# Mutational analysis of a nanobody against a bacterial toxin

Target, a bacterial toxin: MYLAIKFSKSAFKHGITEADIRMAFDNVLYDERLDDSDGEEYINARFLLIGFDRNANLLEILYNIIDENTIKVFHAMKCRNIYLPRIKYKEN

Starting nanobody, numbered sequentially rather than by an antibody scheme: QVQLVESGGGLVQPGGSLRLSCAASGFTFSSYNMNWYRQVPGQGLEWVTSILNNGAEGYADSVKGRFTVSRDNPKSTVSLQMNSLKPEDTGVYYCMASYPKRRGYYHWGQGTQVTVSS

The two are predicted to dock like this:
Amino acid sequence: MYLAIKFSKSAFKHGITEADIRMAFDNVLYDERLDDSDGEEYINARFLLIGFDRNANLLEILYNIIDENTIKVFHAMKCRNIYLPRIKYKEN
Amino acid sequence: QVQLVESGGGLVQPGGSLRLSCAASGFTFSSYNMNWYRQVPGQGLEWVTSILNNGAEGYADSVKGRFTVSRDNPKSTVSLQMNSLKPEDTGVYYCMASYPKRRGYYHWGQGTQVTVSS
């Protein structure tokens, strides 16, 4: 459970606003840990979130988990097609 | 329980139109974002369009200007109007309901076939 979102300066490099990033975390389509093969700690792991901005554009967002209650976003841009095949069926 | 049932697929010539519908039951429809995906033969799923619970509409670049998504919350339905259809639009179209605040929580329909061919 994440109560706080912090941002690196790099998160805004492609012109995505903080408001749209926060919207994407409230409208998640897909979420995946990218560095799963090496057993890295969650604090150093990169996570991909695909979510909707306020205009229903798909965003790709990369973040780290800083602690139990905090994440840090370091990348956000309009979602590139290369990430769309990662969507998986889930129940529960 | 939750059900999503797509309809309206079929065979159409290039340049033609189809309207897909998705009937939903078993959840509070107005609280969910509704999504259309398609599966092209030999490829994975491709996002087509979504309409959020606040009414915002998003489209994949490949369908912008040709496809229009809409929802009717009282009837618990989402629709996809597909115009100027191309052979590349051929595939199985899936309706999917996603709950905005639950990561990775999805309900999928069974799909309806759309074939665009002369």

All structures and changes in binding were computed, not measured.

(1) Tyr105→Glu left predicted binding to the target unchanged. Neither the aromatic ring nor the carboxylate at this CDR3 position made a steady contact. The pose shifted, bringing binder Arg102 against target Phe25 and separating the like charges of binder Lys64 and target Lys78, but with no net benefit. The starting sequence remained the working design.

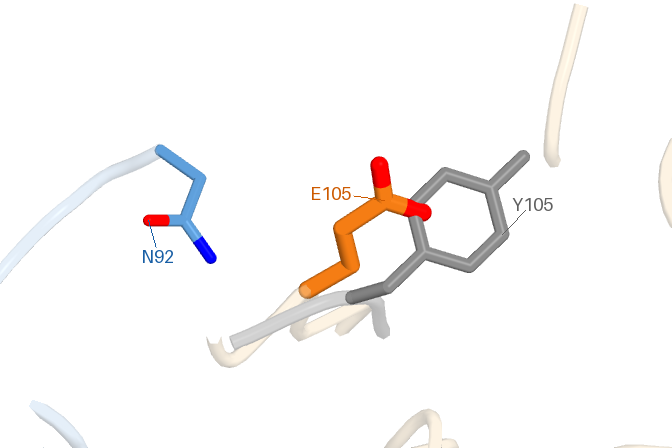
Tyr105→Glu near target Asn92, with the old side chain in gray, the new one in orange and the target in blue. The close-ups each come from a single predicted structure, whose polar contacts are dashed; some don't hold up in repeat predictions, and the text doesn't count them.

(2) In terms of predicted binding, Leu52→Tyr was a large step backward from the working design. The CDR2 leucine had rested against target Phe52 and Ala56, whereas the variant could not be placed reliably on the target. The phenol ring was probably too bulky for this site, and leucine was retained.

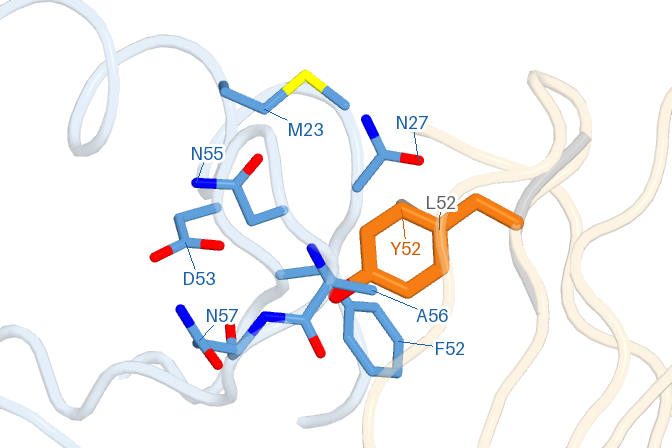
Leu52→Tyr laid onto the earlier design's pose, with target residues including Asn27, Phe52 and Ala56.

(3) The Asn35→His + Arg102→Asp variant was modelled as neither a better nor a worse binder than the working design. In CDR1, Asn35 had only grazed target Phe52, while histidine packed against both that ring and target Leu29. The charge reversal at CDR3 position 102 involved no lasting contact before or after. Neither mutation was kept.

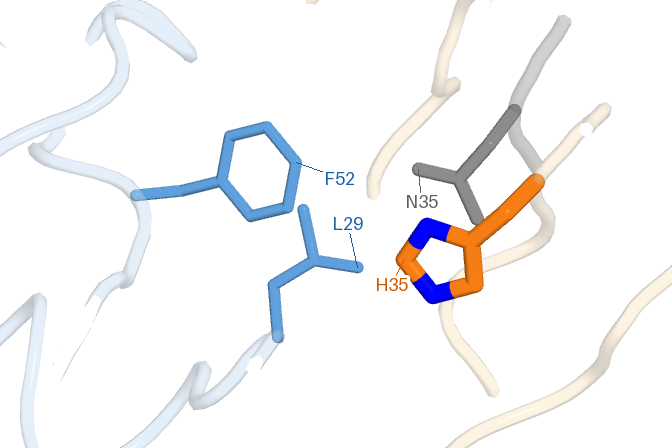
Asn35→His beside target Leu29 and Phe52.

(4) Lys101→Arg made essentially no difference to predicted binding. The CDR3 lysine had brushed target Asp26, and arginine settled against it in a salt bridge. However, binder Tyr106 lost its packing with target Leu29, which may have cancelled any gain. Lysine stayed.

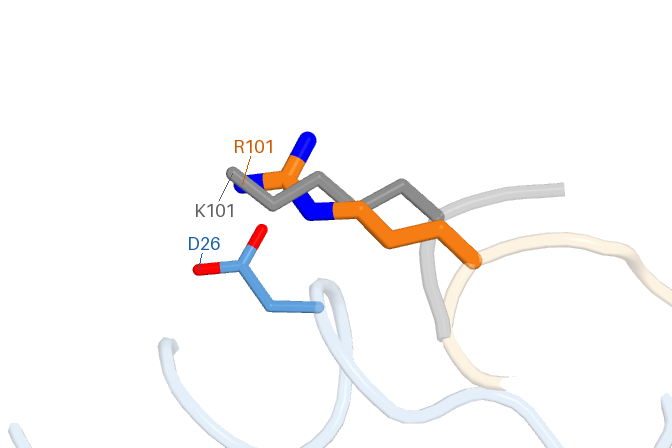
Lys101→Arg beside target Asp26.

(5) For computed binding, Leu52→Val was a major setback. Leucine's contacts with target Phe52 and Ala56 again gave way to an uncertain pose, and the mutation was rejected. Valine is hydrophobic but shorter and β-branched. Together with the tyrosine result, this suggested that the site depended on leucine's particular reach and shape.

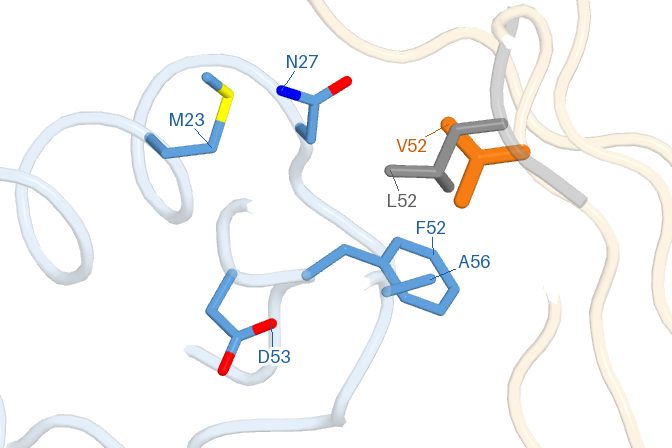
Leu52→Val with target Met23, Asn27, Phe52, Asp53 and Ala56.

(6) The Tyr99→Asp variant looked like a better binder in the predictions and became the working design. Neither residue at this CDR3 position touched the target consistently, so local contacts did not explain the gain. Elsewhere, framework Gln39 acquired a hydrogen bond to target Tyr89, perhaps reflecting an indirect effect on how the nanobody was seated.

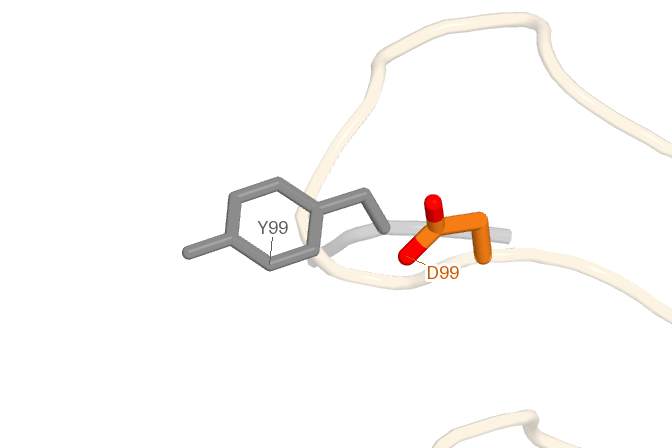
Tyr99→Asp, with no target residue close enough to be drawn.

(7) Ala56→Ser + Pro100→Thr weakened predicted binding and was discarded. In CDR2, alanine had lightly touched target Arg54, Asn55 and Ala56, and serine lost the Asn55 contact. In CDR3, proline had skimmed target Asp26 and Asn27, while threonine reached only Asn27. These marginal differences offered little explanation, and neither mutation could be singled out.

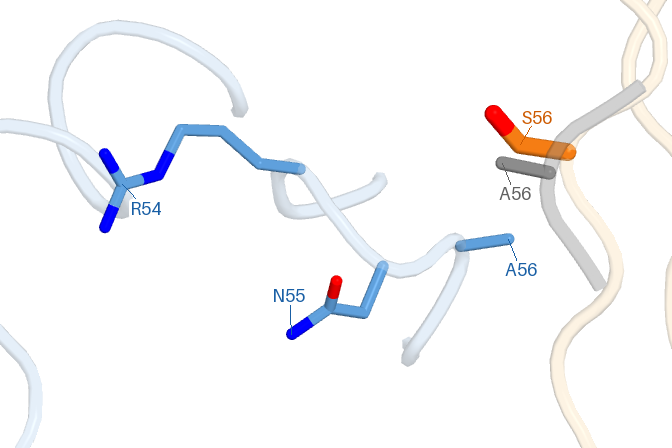
Binder Ala56→Ser near target Arg54, Asn55 and Ala56.

(8) In terms of expected binding, Pro100→Gly was a step backward from the working design. Glycine exchanged proline's glancing contacts with target Asp26 and Asn27 for a main-chain hydrogen bond with target Val28. In this sequence, the cost of a more flexible loop may have outweighed that bond. The mutation was not adopted.

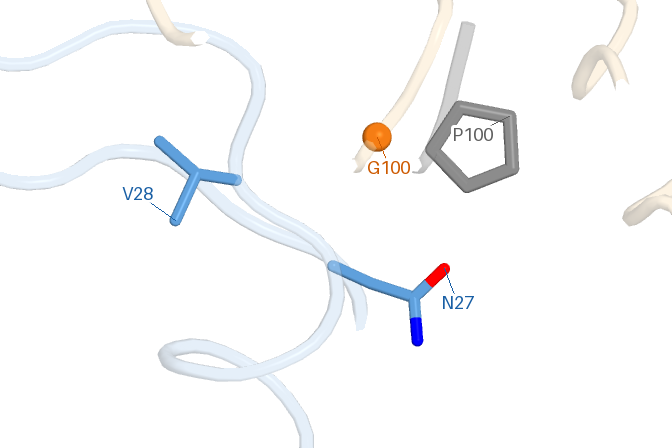
Pro100→Gly beside target Asn27 and Val28.

(9) The Ser50→Val variant was predicted to be a worse binder than the working design and was set aside. Both side chains at this CDR2 position lay against target Phe52. Framework Trp47 gained contact with the same ring, but the hydrogen bond from binder Gln39 to target Tyr89 disappeared. Valine's extra bulk may have disturbed the fit elsewhere.

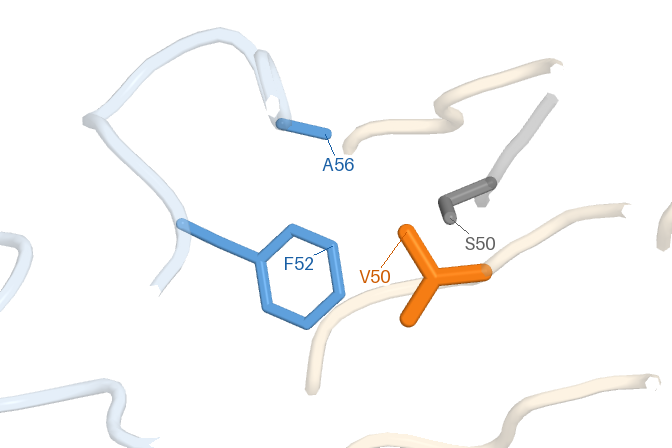
Ser50→Val beside target Phe52 and Ala56.

(10) Gly104→Arg strengthened predicted binding and joined Asp99 in the working design. Arginine preserved the main-chain hydrogen bond between this CDR3 position and target Leu29. It also packed against target Tyr30, hydrogen-bonded to the backbone of target Asp31 and formed a salt bridge with that residue's carboxylate. A long, positive side chain appeared well matched to these neighbouring aromatic and acidic strand residues.

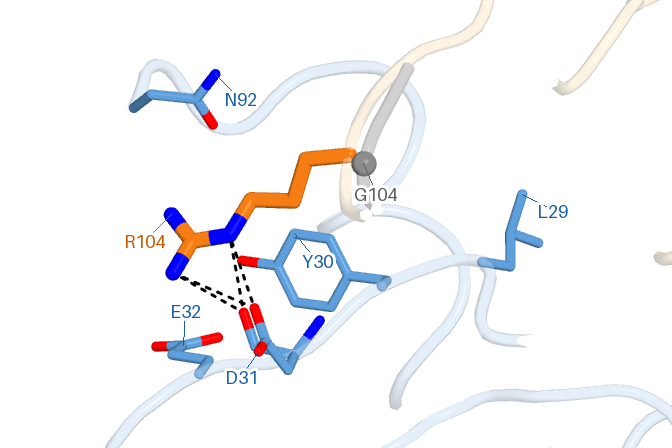
Gly104→Arg with target Leu29, Tyr30, Asp31, Glu32 and Asn92.

(11) Leu52→Tyr, repeated in the updated working design, was a large loss in terms of predicted binding. Leucine had still nestled against target Phe52 and Ala56, and tyrosine again yielded no dependable pose. The gains from the CDR3 mutations apparently could not compensate, so leucine remained.

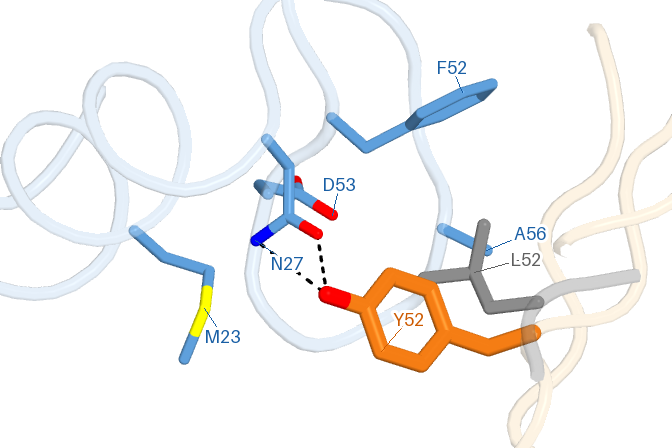
Leu52→Tyr with target Met23, Asn27, Phe52, Asp53 and Ala56.

(12) The Asn35→Ser + Pro100→Gly variant was modelled as a better binder, and both mutations entered the working design. Serine, like asparagine, only grazed target Phe52. Glycine replaced faint contacts with target Asp26, Asn27 and Val28 by a main-chain hydrogen bond to Val28. Binder Tyr37 and Ser50 gained packing against target Ile87 and Ala56, respectively, and binder Arg104 gained a backbone hydrogen bond to target Asn92. Binder Asp61 lost its salt bridge to target Lys78, and binder Tyr106 its hydrogen bond to the backbone of target Ile87. Since Pro100→Gly alone had been unfavourable in variant 8, the difference could have arisen from Ser35, from the presence of Arg104, or from both.

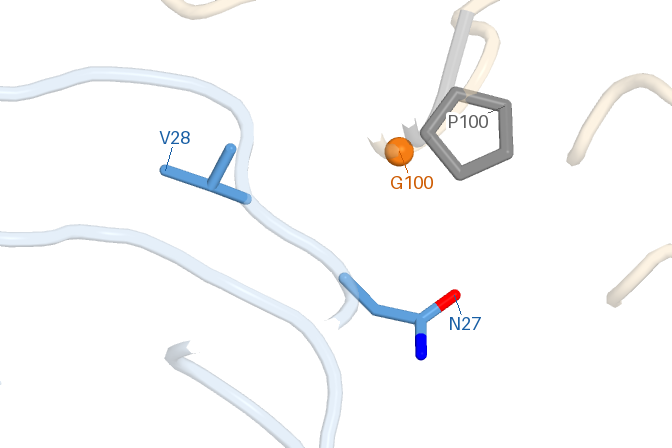
Pro100→Gly with target Asn27 and Val28.

(13) Asn53→Tyr left computed binding about where it was and was not kept. The CDR2 asparagine had made no persistent contact, and the larger tyrosine only just reached target Asn27, probably burying too little surface to matter.

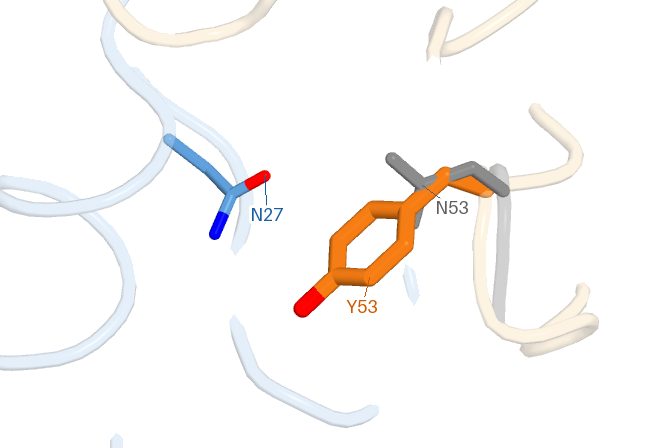
Asn53→Tyr near target Asn27.

(14) In terms of predicted binding, a repeat of Lys101→Arg was neither a gain nor a loss. Both residues merely brushed target Val28, and the salt bridge of variant 4 did not recur. Binder Tyr106 recovered its hydrogen bond to the backbone of target Ile87, while binder Ser50 lost its packing with target Ala56. Lysine was retained.

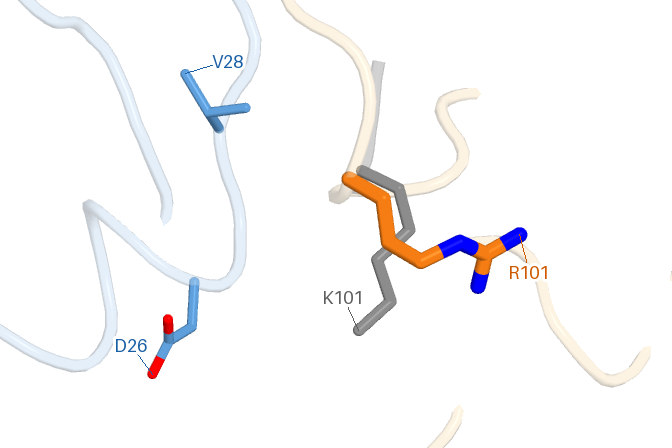
Lys101→Arg near target Asp26 and Val28.

(15) The Tyr105→Gly variant was expected to bind about as well as the working design and was not adopted. Removing the ring cost only a faint contact with target Leu29. Binder Arg103 stopped packing against target Val28 and Asp31, but binder Arg102 packed against the former and formed a salt bridge with the latter. Binder Ser98 gained a hydrogen bond to the backbone of target Val28, and binder Tyr37 lost its packing with target Ile87. The loop seemed able to redistribute its contacts at little cost.

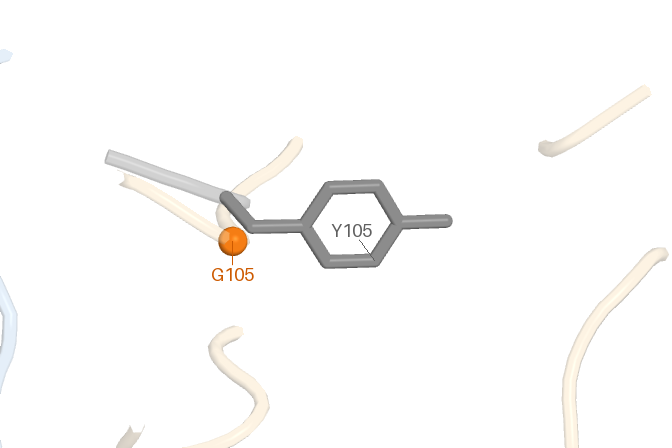
Tyr105→Gly, with no target residue near enough to be shown.

(16) Ser50→Gly + Arg104→Asn left predicted binding essentially unchanged, and the working design stood. Glycine gave up serine's packing with target Phe52 and Ala56, keeping only a light touch on the latter. Asparagine lost the salt bridge to target Asp31 and the contacts with target Asn92, but still packed against target Tyr30 and bonded to the backbones of target Leu29 and Asp31. Binder Tyr106 gained packing with target Tyr30 and a hydrogen bond to the backbone of target Ile87, while binder Tyr37 no longer packed against that isoleucine. The salt bridge may therefore have been dispensable, although compensation by Gly50 could not be excluded.

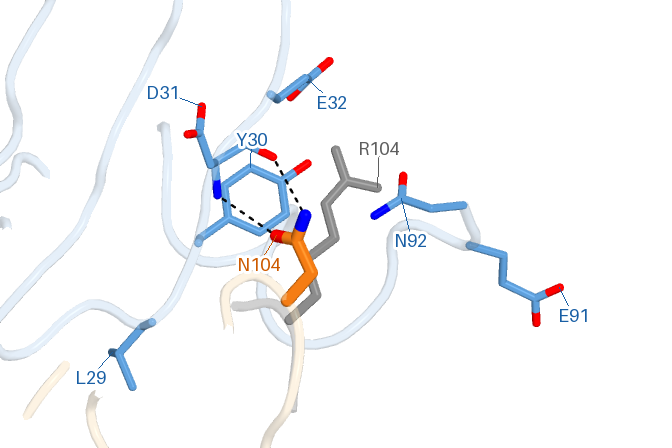
Arg104→Asn with target residues including Leu29, Tyr30, Asp31 and Asn92.

The best design carried Asn35→Ser + Tyr99→Asp + Pro100→Gly + Gly104→Arg. It had a confidently modelled interface and was predicted to bind far better than the starting nanobody.

Final sequence: QVQLVESGGGLVQPGGSLRLSCAASGFTFSSYNMSWYRQVPGQGLEWVTSILNNGAEGYADSVKGRFTVSRDNPKSTVSLQMNSLKPEDTGVYYCMASDGKRRRYYHWGQGTQVTVSS

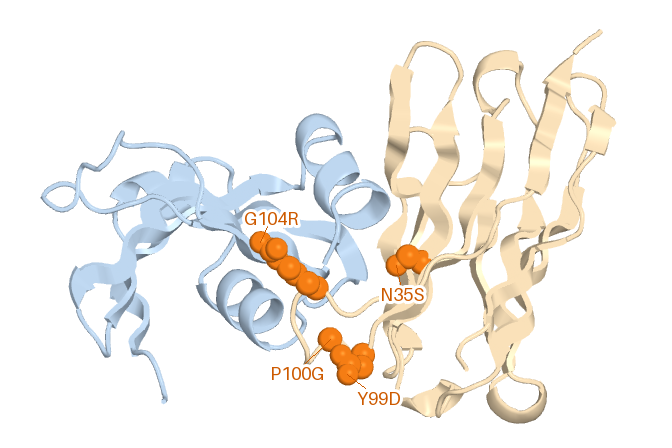
The final complex, with the target in pale blue, the binder in pale orange and the side chains that differ from the start as orange spheres.

Overall, the predictions favoured leucine at binder position 52, fitted against target Phe52 and Ala56, with a small neighbour such as serine at position 50. They also favoured a CDR3 that hydrogen-bonded to the target backbone at Val28, Leu29 and Asp31. Position 104 benefited from a side chain able to join that bonding and cover target Tyr30. Binder Arg103 and Arg104 both paired with target Asp31, though the charge at 104 may not be essential. Binder Asp99 helped without steady contact, and Gly100 was favoured only alongside Ser35 and Arg104.

Hydrophobic binder residues, none of them varied, made up much of the remaining interface. Met96 and Tyr106 covered target Leu29, while Tyr37, Leu45, Trp47 and Trp108 spread across target Leu58, Leu84, Ile87 and Lys88. The mutations tried at binder positions 53, 101 and 105 offered no predicted advantage. The predictions argued against valine at position 50 and, most strongly, against replacing Leu52 with bulkier tyrosine or shorter valine.